The target is MlpB, a protein from Bacteroidota, and the sequence shown may be just one domain of it. The binder is a helical miniprotein of 74 residues. Nothing here is measured in a lab: the structures and the effect of every substitution come from computer prediction.

Target sequence: MKNSIHLMSSLLIGVALISCNQASKNQENVEKSTIPVESKQPQVEKTEEVFVPVKTYRVGEQVPNDLVCMVNNAFMGKAQIAVPVNGKTYYGCCEMCVYRLNKEENSRMAVDPFSGKKVDKSEAYIVLKKANGEVDYYETEANYHSFTKKM

Starting design: GYTRFERRFFRDFRRMERHYLRELREYPDDEEMREVIINNYRRQDRNLRRKYLRGYSPRERRRILRRLRRYLRQ

Predicted structure:
């Protein structure tokens, strides 16, 4: 236990750049658009956030739609970019994901694992499928519970 | 001392680290939950580094991170 705690602290040196493959589907462009403005606005300086941890969700728990990148189909642990399309809202992690959600109808649709039918990601019951962040989309909460009974 | 920038970054980082270490202590035998928590820590670590280290050269980032490690040992 003690060694694990020290190892987590030591991971600061890490490796972070190599594991950016999930994040590189996010594209490094995110860096370009977010930083310069915030530090200069008076409200941001007054109310600059203290770090607030995102709730930890278990495998099998529903996750909030706005913390999921709907192109990568992954829980991201931070607020994603909202993408309004035809009165519905989707979420993406970077400019390329935003572009794809706007232009590619298939990026907005998933397959419900229980029914095998298409589901609109904007209206889905989204569940953490794997500890690595992978999610599934269900048309309804009931479909998810029916699916888990079969497992 | 630490600069105003460093105090903000280091405070946020320490808060993040303490939070996830506390969560890990809550689940000593639940390997699946521990993996979830570790992945969340990795995401927040990346998010904080992107937030605070954007615009710094690699040399400056290394210096700041060395000072962070010193801060965390206190």
């Amino acid at each position: 236990m003690k060694n694990s705690i020290h190892l987590m602290s030591s991971l600061l040196i890490g490796v972070a750049l190599i594991s950016c493959n999930q994040a590189s589907k996010n594209q490094e462009n995110v860096e370009k658009s977010t930083i310069p403005v915030e530090s200069k606005q008076p409200q941001v300086e007054k109310t600059e956030e203290v770090f607030v941890p995102v709730k930890t969700y278990r495998v099998g728990e529903q996750v909030p739609n706005d913390l999921v990148c709907m192109v990568n189909n992954a829980f991201m642990g931070k607020a994603q970019i909202a993408v309004p399309v035809n009165g519905k809202t989707y979420y993406g992690c970077c400019e390329m994901c935003v572009y794809r959600l706007n232009k590619e109808e298939n990026s907005r649709m998933a397959v419900d694992p229980f029914s095998g039918k298409k589901v609109d990601k904007s209206e889905a019951y989204i569940v953490l499928k794997k500890a690595n962040g992978e999610v599934d989309y269900y048309e309804t909460e009931a479909n998810y519970h029916s699916f888990t009974k079969k497992m | 001392g630490y600069t105003r920038f460093e105090r903000r970054f280091f405070r946020d980082f320490r808060r993040m680290e303490r939070h996830y270490l506390r969560e890990l202590r809550e689940y000593p035998d639940d390997e699946e939950m521990r993996e979830v928590i570790i992945n969340n820590y990795r995401r927040q670590d990346r998010n904080l580094r992107r937030k605070y280290l954007r615009g710094y050269s690699p040399r400056e980032r290394r210096r700041i991170l060395r000072r962070l490690r010193r801060y965390l040992r206190q």

The starting design rests two helices against a surface made mostly of loops. From the first helix, D12, R15 and M16 gather around the target's F51, and E23 hydrogen-bonds to the target's T56. D30, in the connecting loop, forms a salt bridge with the target's R58. The second helix runs past the target's V59, A131, M76 and K78, making hydrogen bonds through N39, N40, R43 and Q44.

What happens when two binder arginines turn acidic, with R15D in the first helix and R49E in the second? The design is a poorer predicted binder than the start. R15 lies against the target's V50 and F51, whereas the shorter aspartate only grazes F51 and P53. The pose shifts, and E49 settles against the target's I18. Losing arginine's long, partly hydrophobic stem at position 15 may be the cost, though the two substitutions cannot be separated.

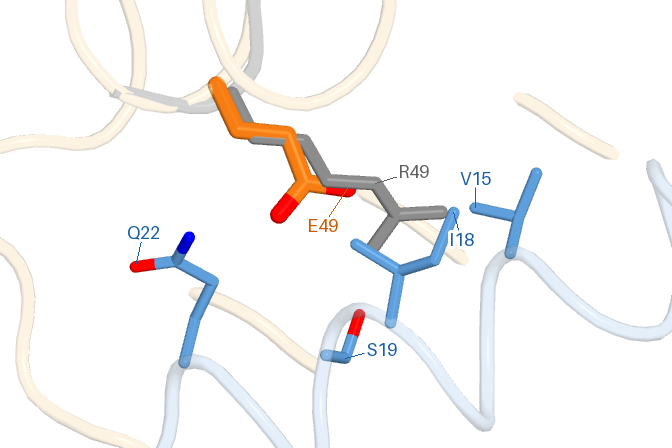
R49E near the target's I18 and Q22, with the old side chain gray, the new one orange and target residues blue. In every panel, a dashed line is a polar contact in that particular model; only those that persist from model to model count as bonds in the text.

How does the starting design take L24A in the first helix together with M33L in the second? Predicted binding is far poorer, and no reliable pose emerges. M33 rests on the target's T56 and R58, where a branched leucine may fit less well than flexible methionine. L24 has no lasting target contact, but trimming it could loosen the binder's own fold.

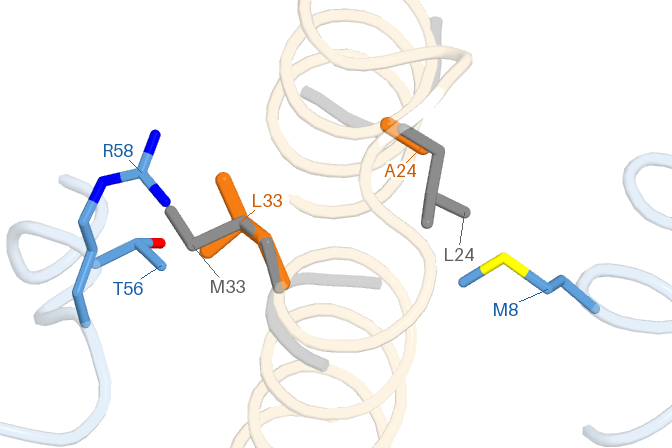
M33L and L24A, shown with the target's M8, T56 and R58.

And E32M with R54K, both in the second helix? This is a much poorer predicted binder, with no dependable placement on the target. E32 lies against the target's V59, while R54 has no regular partner there. Methionine might seem a natural match for valine, so the contacts alone do not explain the result.

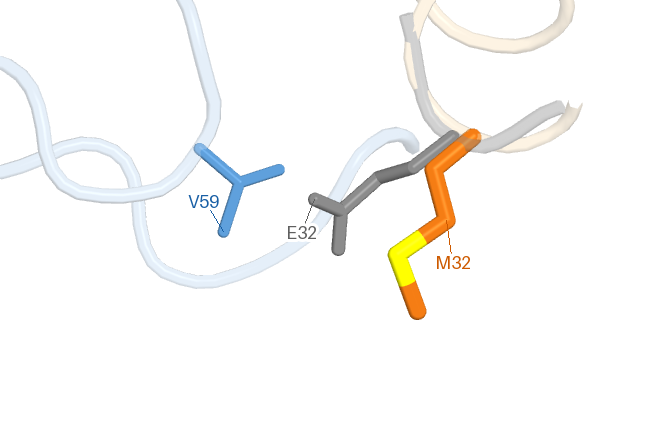
E32M beside the target's V59.

What comes of V36A and N40Q, a turn apart in the second helix? The pair makes a far poorer predicted binder, whose pose is uncertain. V36 sits against the target's A131, and N40 hydrogen-bonds to the target's T56. Alanine offers less surface, and glutamine carries the same amide one carbon farther out, so either could spoil a close fit.

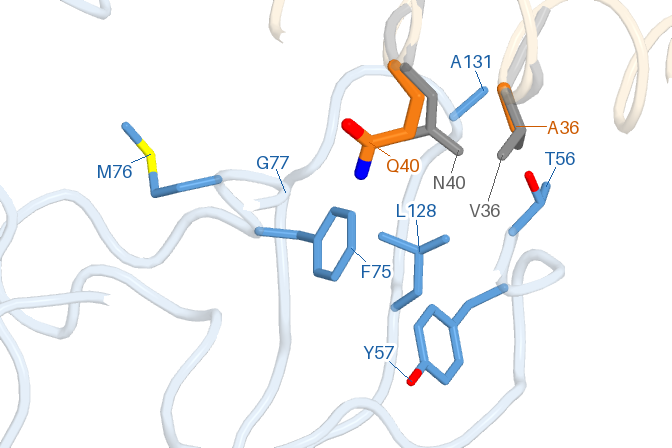
N40Q and V36A among the target's T56, F75, L128 and A131.

What does N39E, also in the second helix, do by itself? It yields a much poorer predicted binder that cannot be placed with confidence. N39 hydrogen-bonds to the backbone of the target's A131. Asparagine can donate a hydrogen bond to a backbone carbonyl, while charged glutamate cannot, which is a plausible reason for the loss.

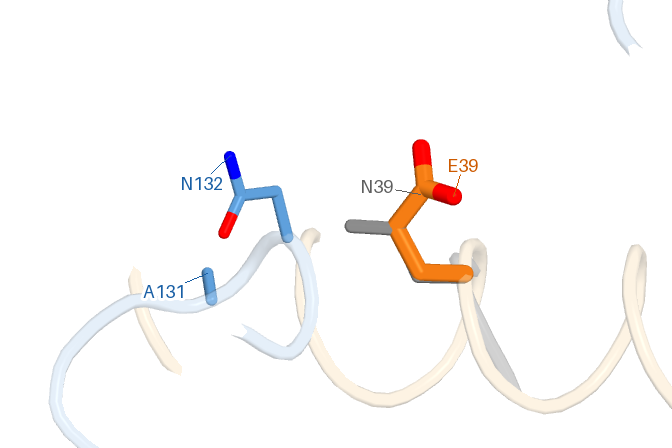
N39E next to the target's A131 and N132.

How does D12S, in the first helix, compare with the start? It is a better predicted binder and becomes the best design so far. D12 lies against the target's F51, but in the shifted pose S12 meets the target's V50, and the binder's H19 and Y20 both gain contact with F51. Removing a charge from beside this hydrophobic ring probably lets the helix settle around it. The next designs carry S12.

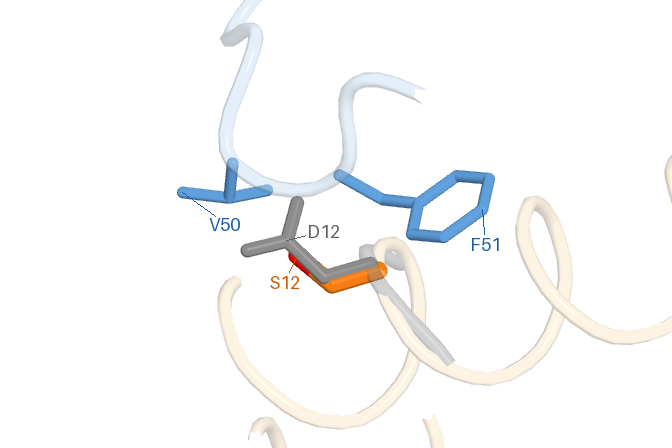
D12S beside the target's V50 and F51.

What if lysine replaces arginine in each of the first two helices, with R11K and R43K? The result is a far poorer predicted binder than the best design so far, and it lacks a trustworthy pose. R11 has no persistent target contact. R43, however, hydrogen-bonds to the backbone of the target's F75 and N132 and leans on M76, making it the likelier source of the loss.

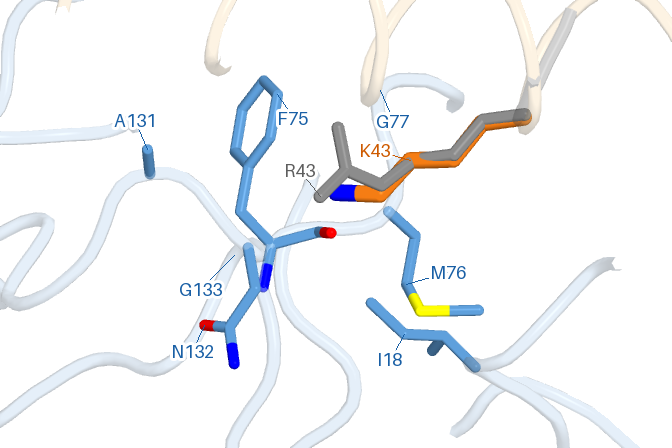
R43K near the target's F75, M76 and N132.

What follows from G55H, in the loop after the binder's second helix? The design is a poorer predicted binder. Glycine has no regular contact with the target, while histidine reaches the target's P42. The pose moves, however, and the binder's R43 loses its hydrogen bond to the backbone of the target's F75. The new contact seems not to repay that loss, and the loop may also need glycine's flexibility.

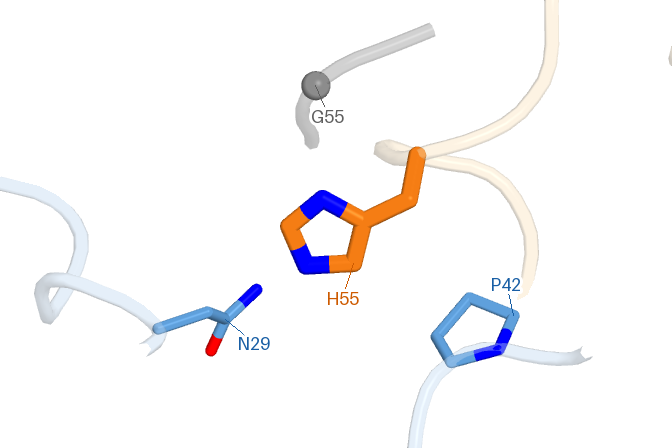
G55H with the target's N29 and P42.

How does the first helix respond to H19F? The design is about as good a predicted binder as the best so far, so H19 stays. Both rings lie against the target's F51 and P53, and a shift in pose brings the binder's V36 onto the target's L128. This suggests that either flat ring can cover the patch.

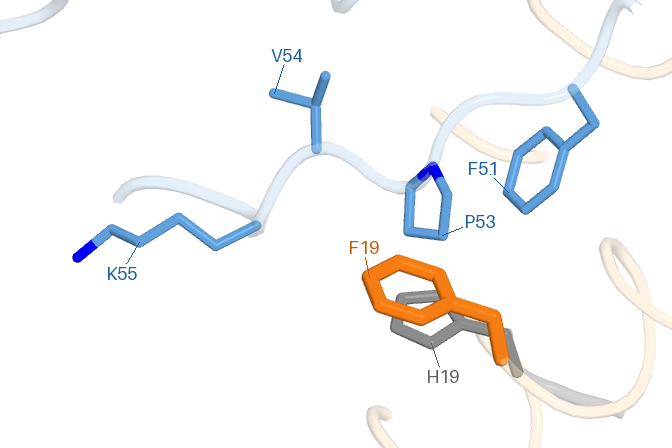
H19F beside the target's F51, P53 and V54.

What about I64V, which removes one methyl group from the third helix? It makes a far poorer predicted binder. Neither residue keeps contact with the target. The pose shifts and separates the binder's R50 from the target's K78, two positive charges whose parting should, if anything, help. The contacts do not account for this outcome, though packing within the binder might.

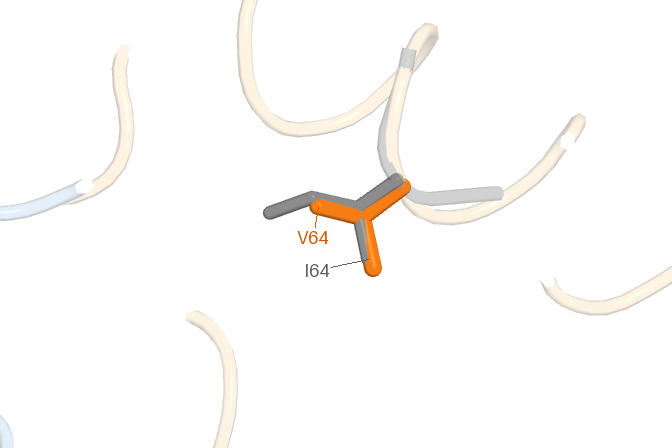
I64V, with no target residue close enough to be drawn.

Where do R11I in the first helix and Y52E in the second lead? They give a poorer predicted binder. Position 11 stays clear of the target, while Y52's contact with the target's V50 disappears with glutamate. In the altered pose, the binder's R50 leaves the target's K78 and hydrogen-bonds to the backbone of N21, and the binder's R54 bonds to the backbone of the target's S24. These gains may not make up for the lost aromatic packing, though R11I could also contribute.

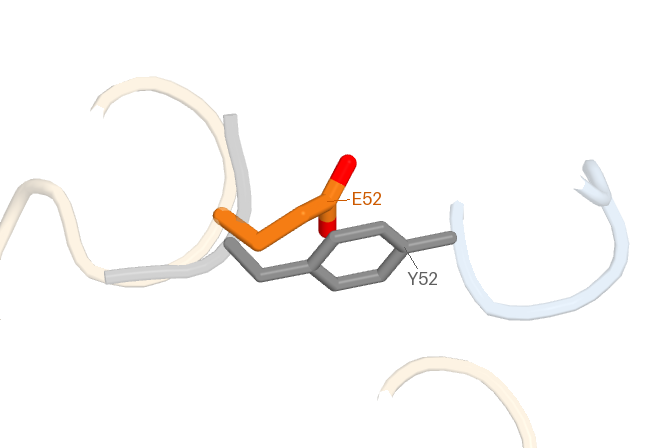
Y52E, with no target residue near enough to be drawn.

What does R43K do when R11 is left alone? Again the design is a far poorer predicted binder with no reliable pose, so this substitution is enough to produce such a loss. Lysine keeps the positive charge, but its single amino group probably cannot bridge the backbone of the target's F75 and N132 as arginine's broad guanidinium group does.

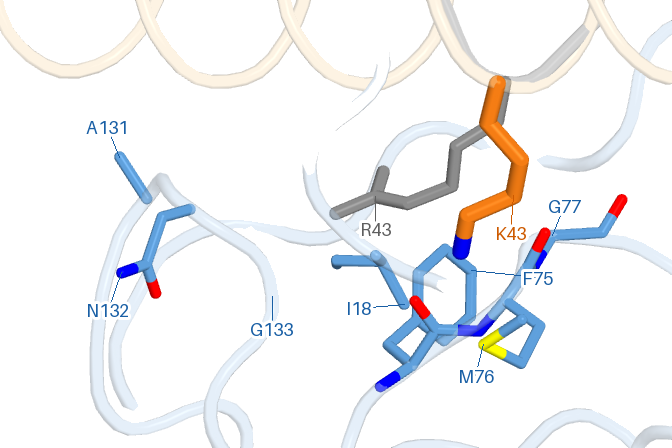
R43K with the target's F75, M76, N132 and G133.

How does Y20I fare in the first helix? The binder is predicted to be much poorer. Y20 lies against the target's F51, whereas isoleucine holds no lasting target contact and the pose shifts. Hydrophobic character alone appears insufficient here, and the reach and flat face of the ring probably matter.

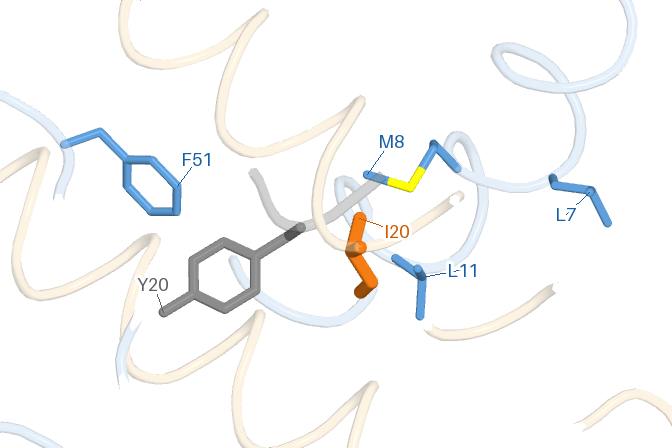
Y20I near the target's M8, L11 and F51.

What is the effect of P58F, in the binder's third helix? A far poorer predicted binder results, with no convincing pose. P58 has no regular target contact, so no lost interaction explains this. Proline often suits the start of a helix, and a bulky phenylalanine may disturb that local structure.

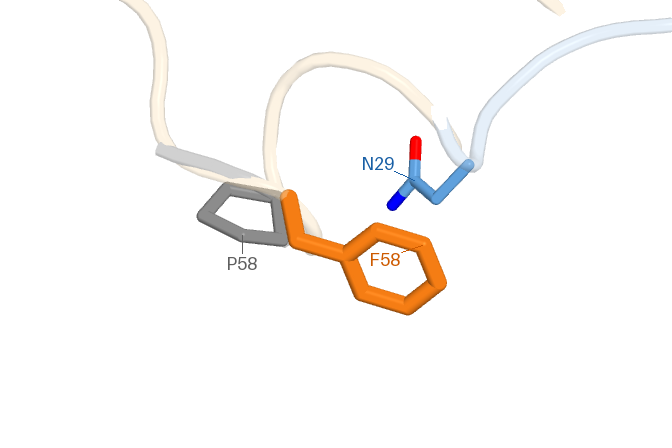
P58F with the target's N29.

What happens with F13Y and E17D, both in the first helix? Together they make a much poorer predicted binder, and its placement is uncertain. F13 has no steady partner on the target, while E17 lies against the target's S4 and M8. Aspartate is shorter and less suited to helices, and tyrosine's added hydroxyl could upset the binder's packing, but neither effect is isolated.

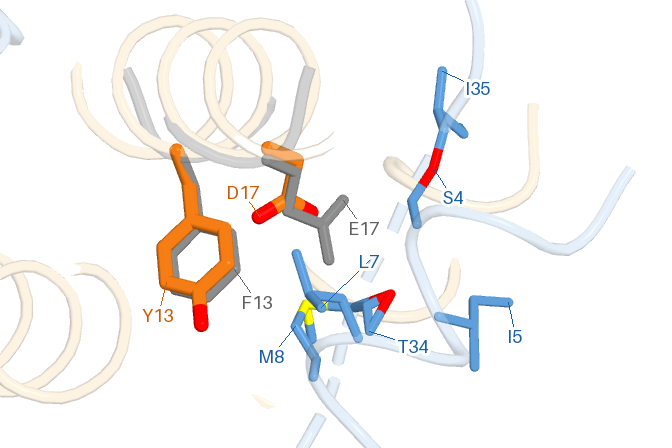
E17D and F13Y near the target's S4, I5 and M8.

And what of E17S with R18W, in the same helix? As a predicted binder, this design is roughly level with the best so far, and it is not carried forward. S17 gives up glutamate's contacts with the target's S4 and M8 and only brushes P36, V37 and S39. W18 lies on the target's Q41 and P42, where R18 has no lasting contact. In the shifted pose, the binder's R15 gains the target's P42 and the backbone of Q43, and the binder's Y20 gains the target's P36. New contacts may offset the old, so E17 seems replaceable in this setting.

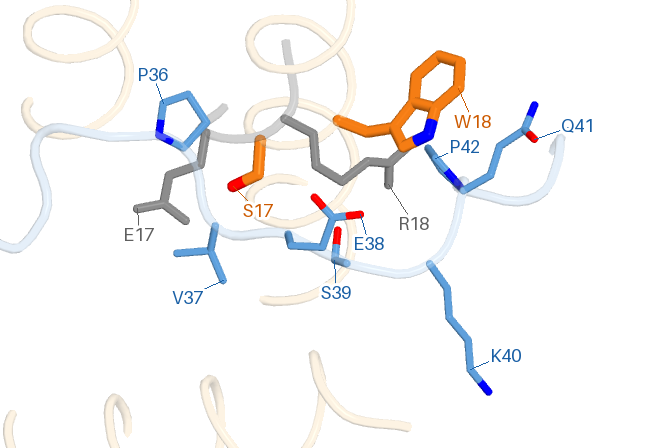
E17S and R18W along the target's P36 to P42.

What do N47Y and R54G, both in the second helix, bring? They make a better predicted binder, and both are kept. Like N47, Y47 lies against the target's K78, but its ring offers more surface to the lysine's stem and could attract its positive charge. Neither R54 nor G54 holds a target contact. As the pose shifts, the binder's H19 gains a hydrogen bond to the backbone of the target's V54, and the binder's E23 packs against the target's T56 and bonds to its backbone. The binder's R50 also moves away from the target's K78. Tyrosine is the more direct explanation, but neither substitution is tried alone.

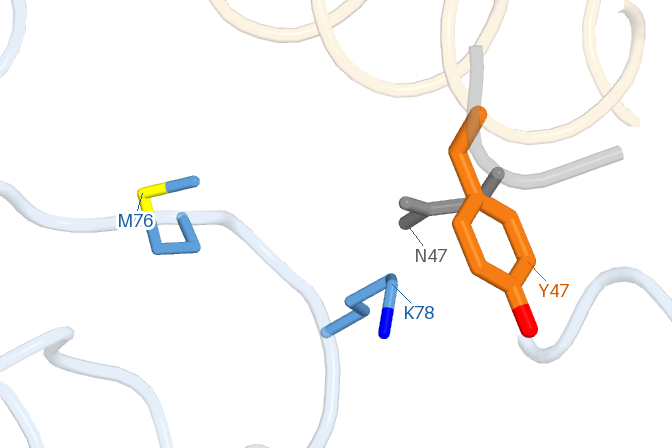
N47Y beside the target's M76 and K78.

This design, carrying D12S, N47Y and R54G, is the best overall. It is a far better predicted binder than the start, and its interface is modelled with confidence.

Final design: GYTRFERRFFRSFRRMERHYLRELREYPDDEEMREVIINNYRRQDRYLRRKYLGGYSPRERRRILRRLRRYLRQ

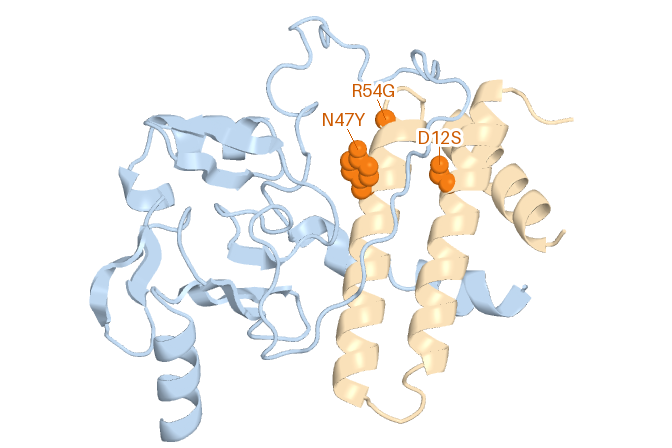
The final complex, with the target pale blue, the binder pale orange and the side chains that differ from the start as orange spheres.

The predictions favor a binder that surrounds the target's F51 with rings and long side chains: R15, M16, Y20, Q44, and histidine or phenylalanine at 19. Nearby, at binder position 12, they prefer small, neutral serine to aspartate.

They also favor well-matched hydrogen bonds, with the binder's N39 reaching the backbone of the target's A131 and R43 bridging the backbone of F75 and N132. The target's T56 takes bonds from the binder's E23 and N40, with M33 and V36 packed around it, and the binder's D30 pairs with the target's R58. Against the target's K78, tyrosine at binder position 47 looks suitable, although the evidence for it, as for M33, V36 and N40, comes from paired substitutions.

The clearest things to avoid in the binder are glutamate at 39, lysine at 43 and isoleucine at 20. The predictions also favor keeping G55, P58 and I64, which have no lasting contact with the target but may hold the binder in the shape its interface needs.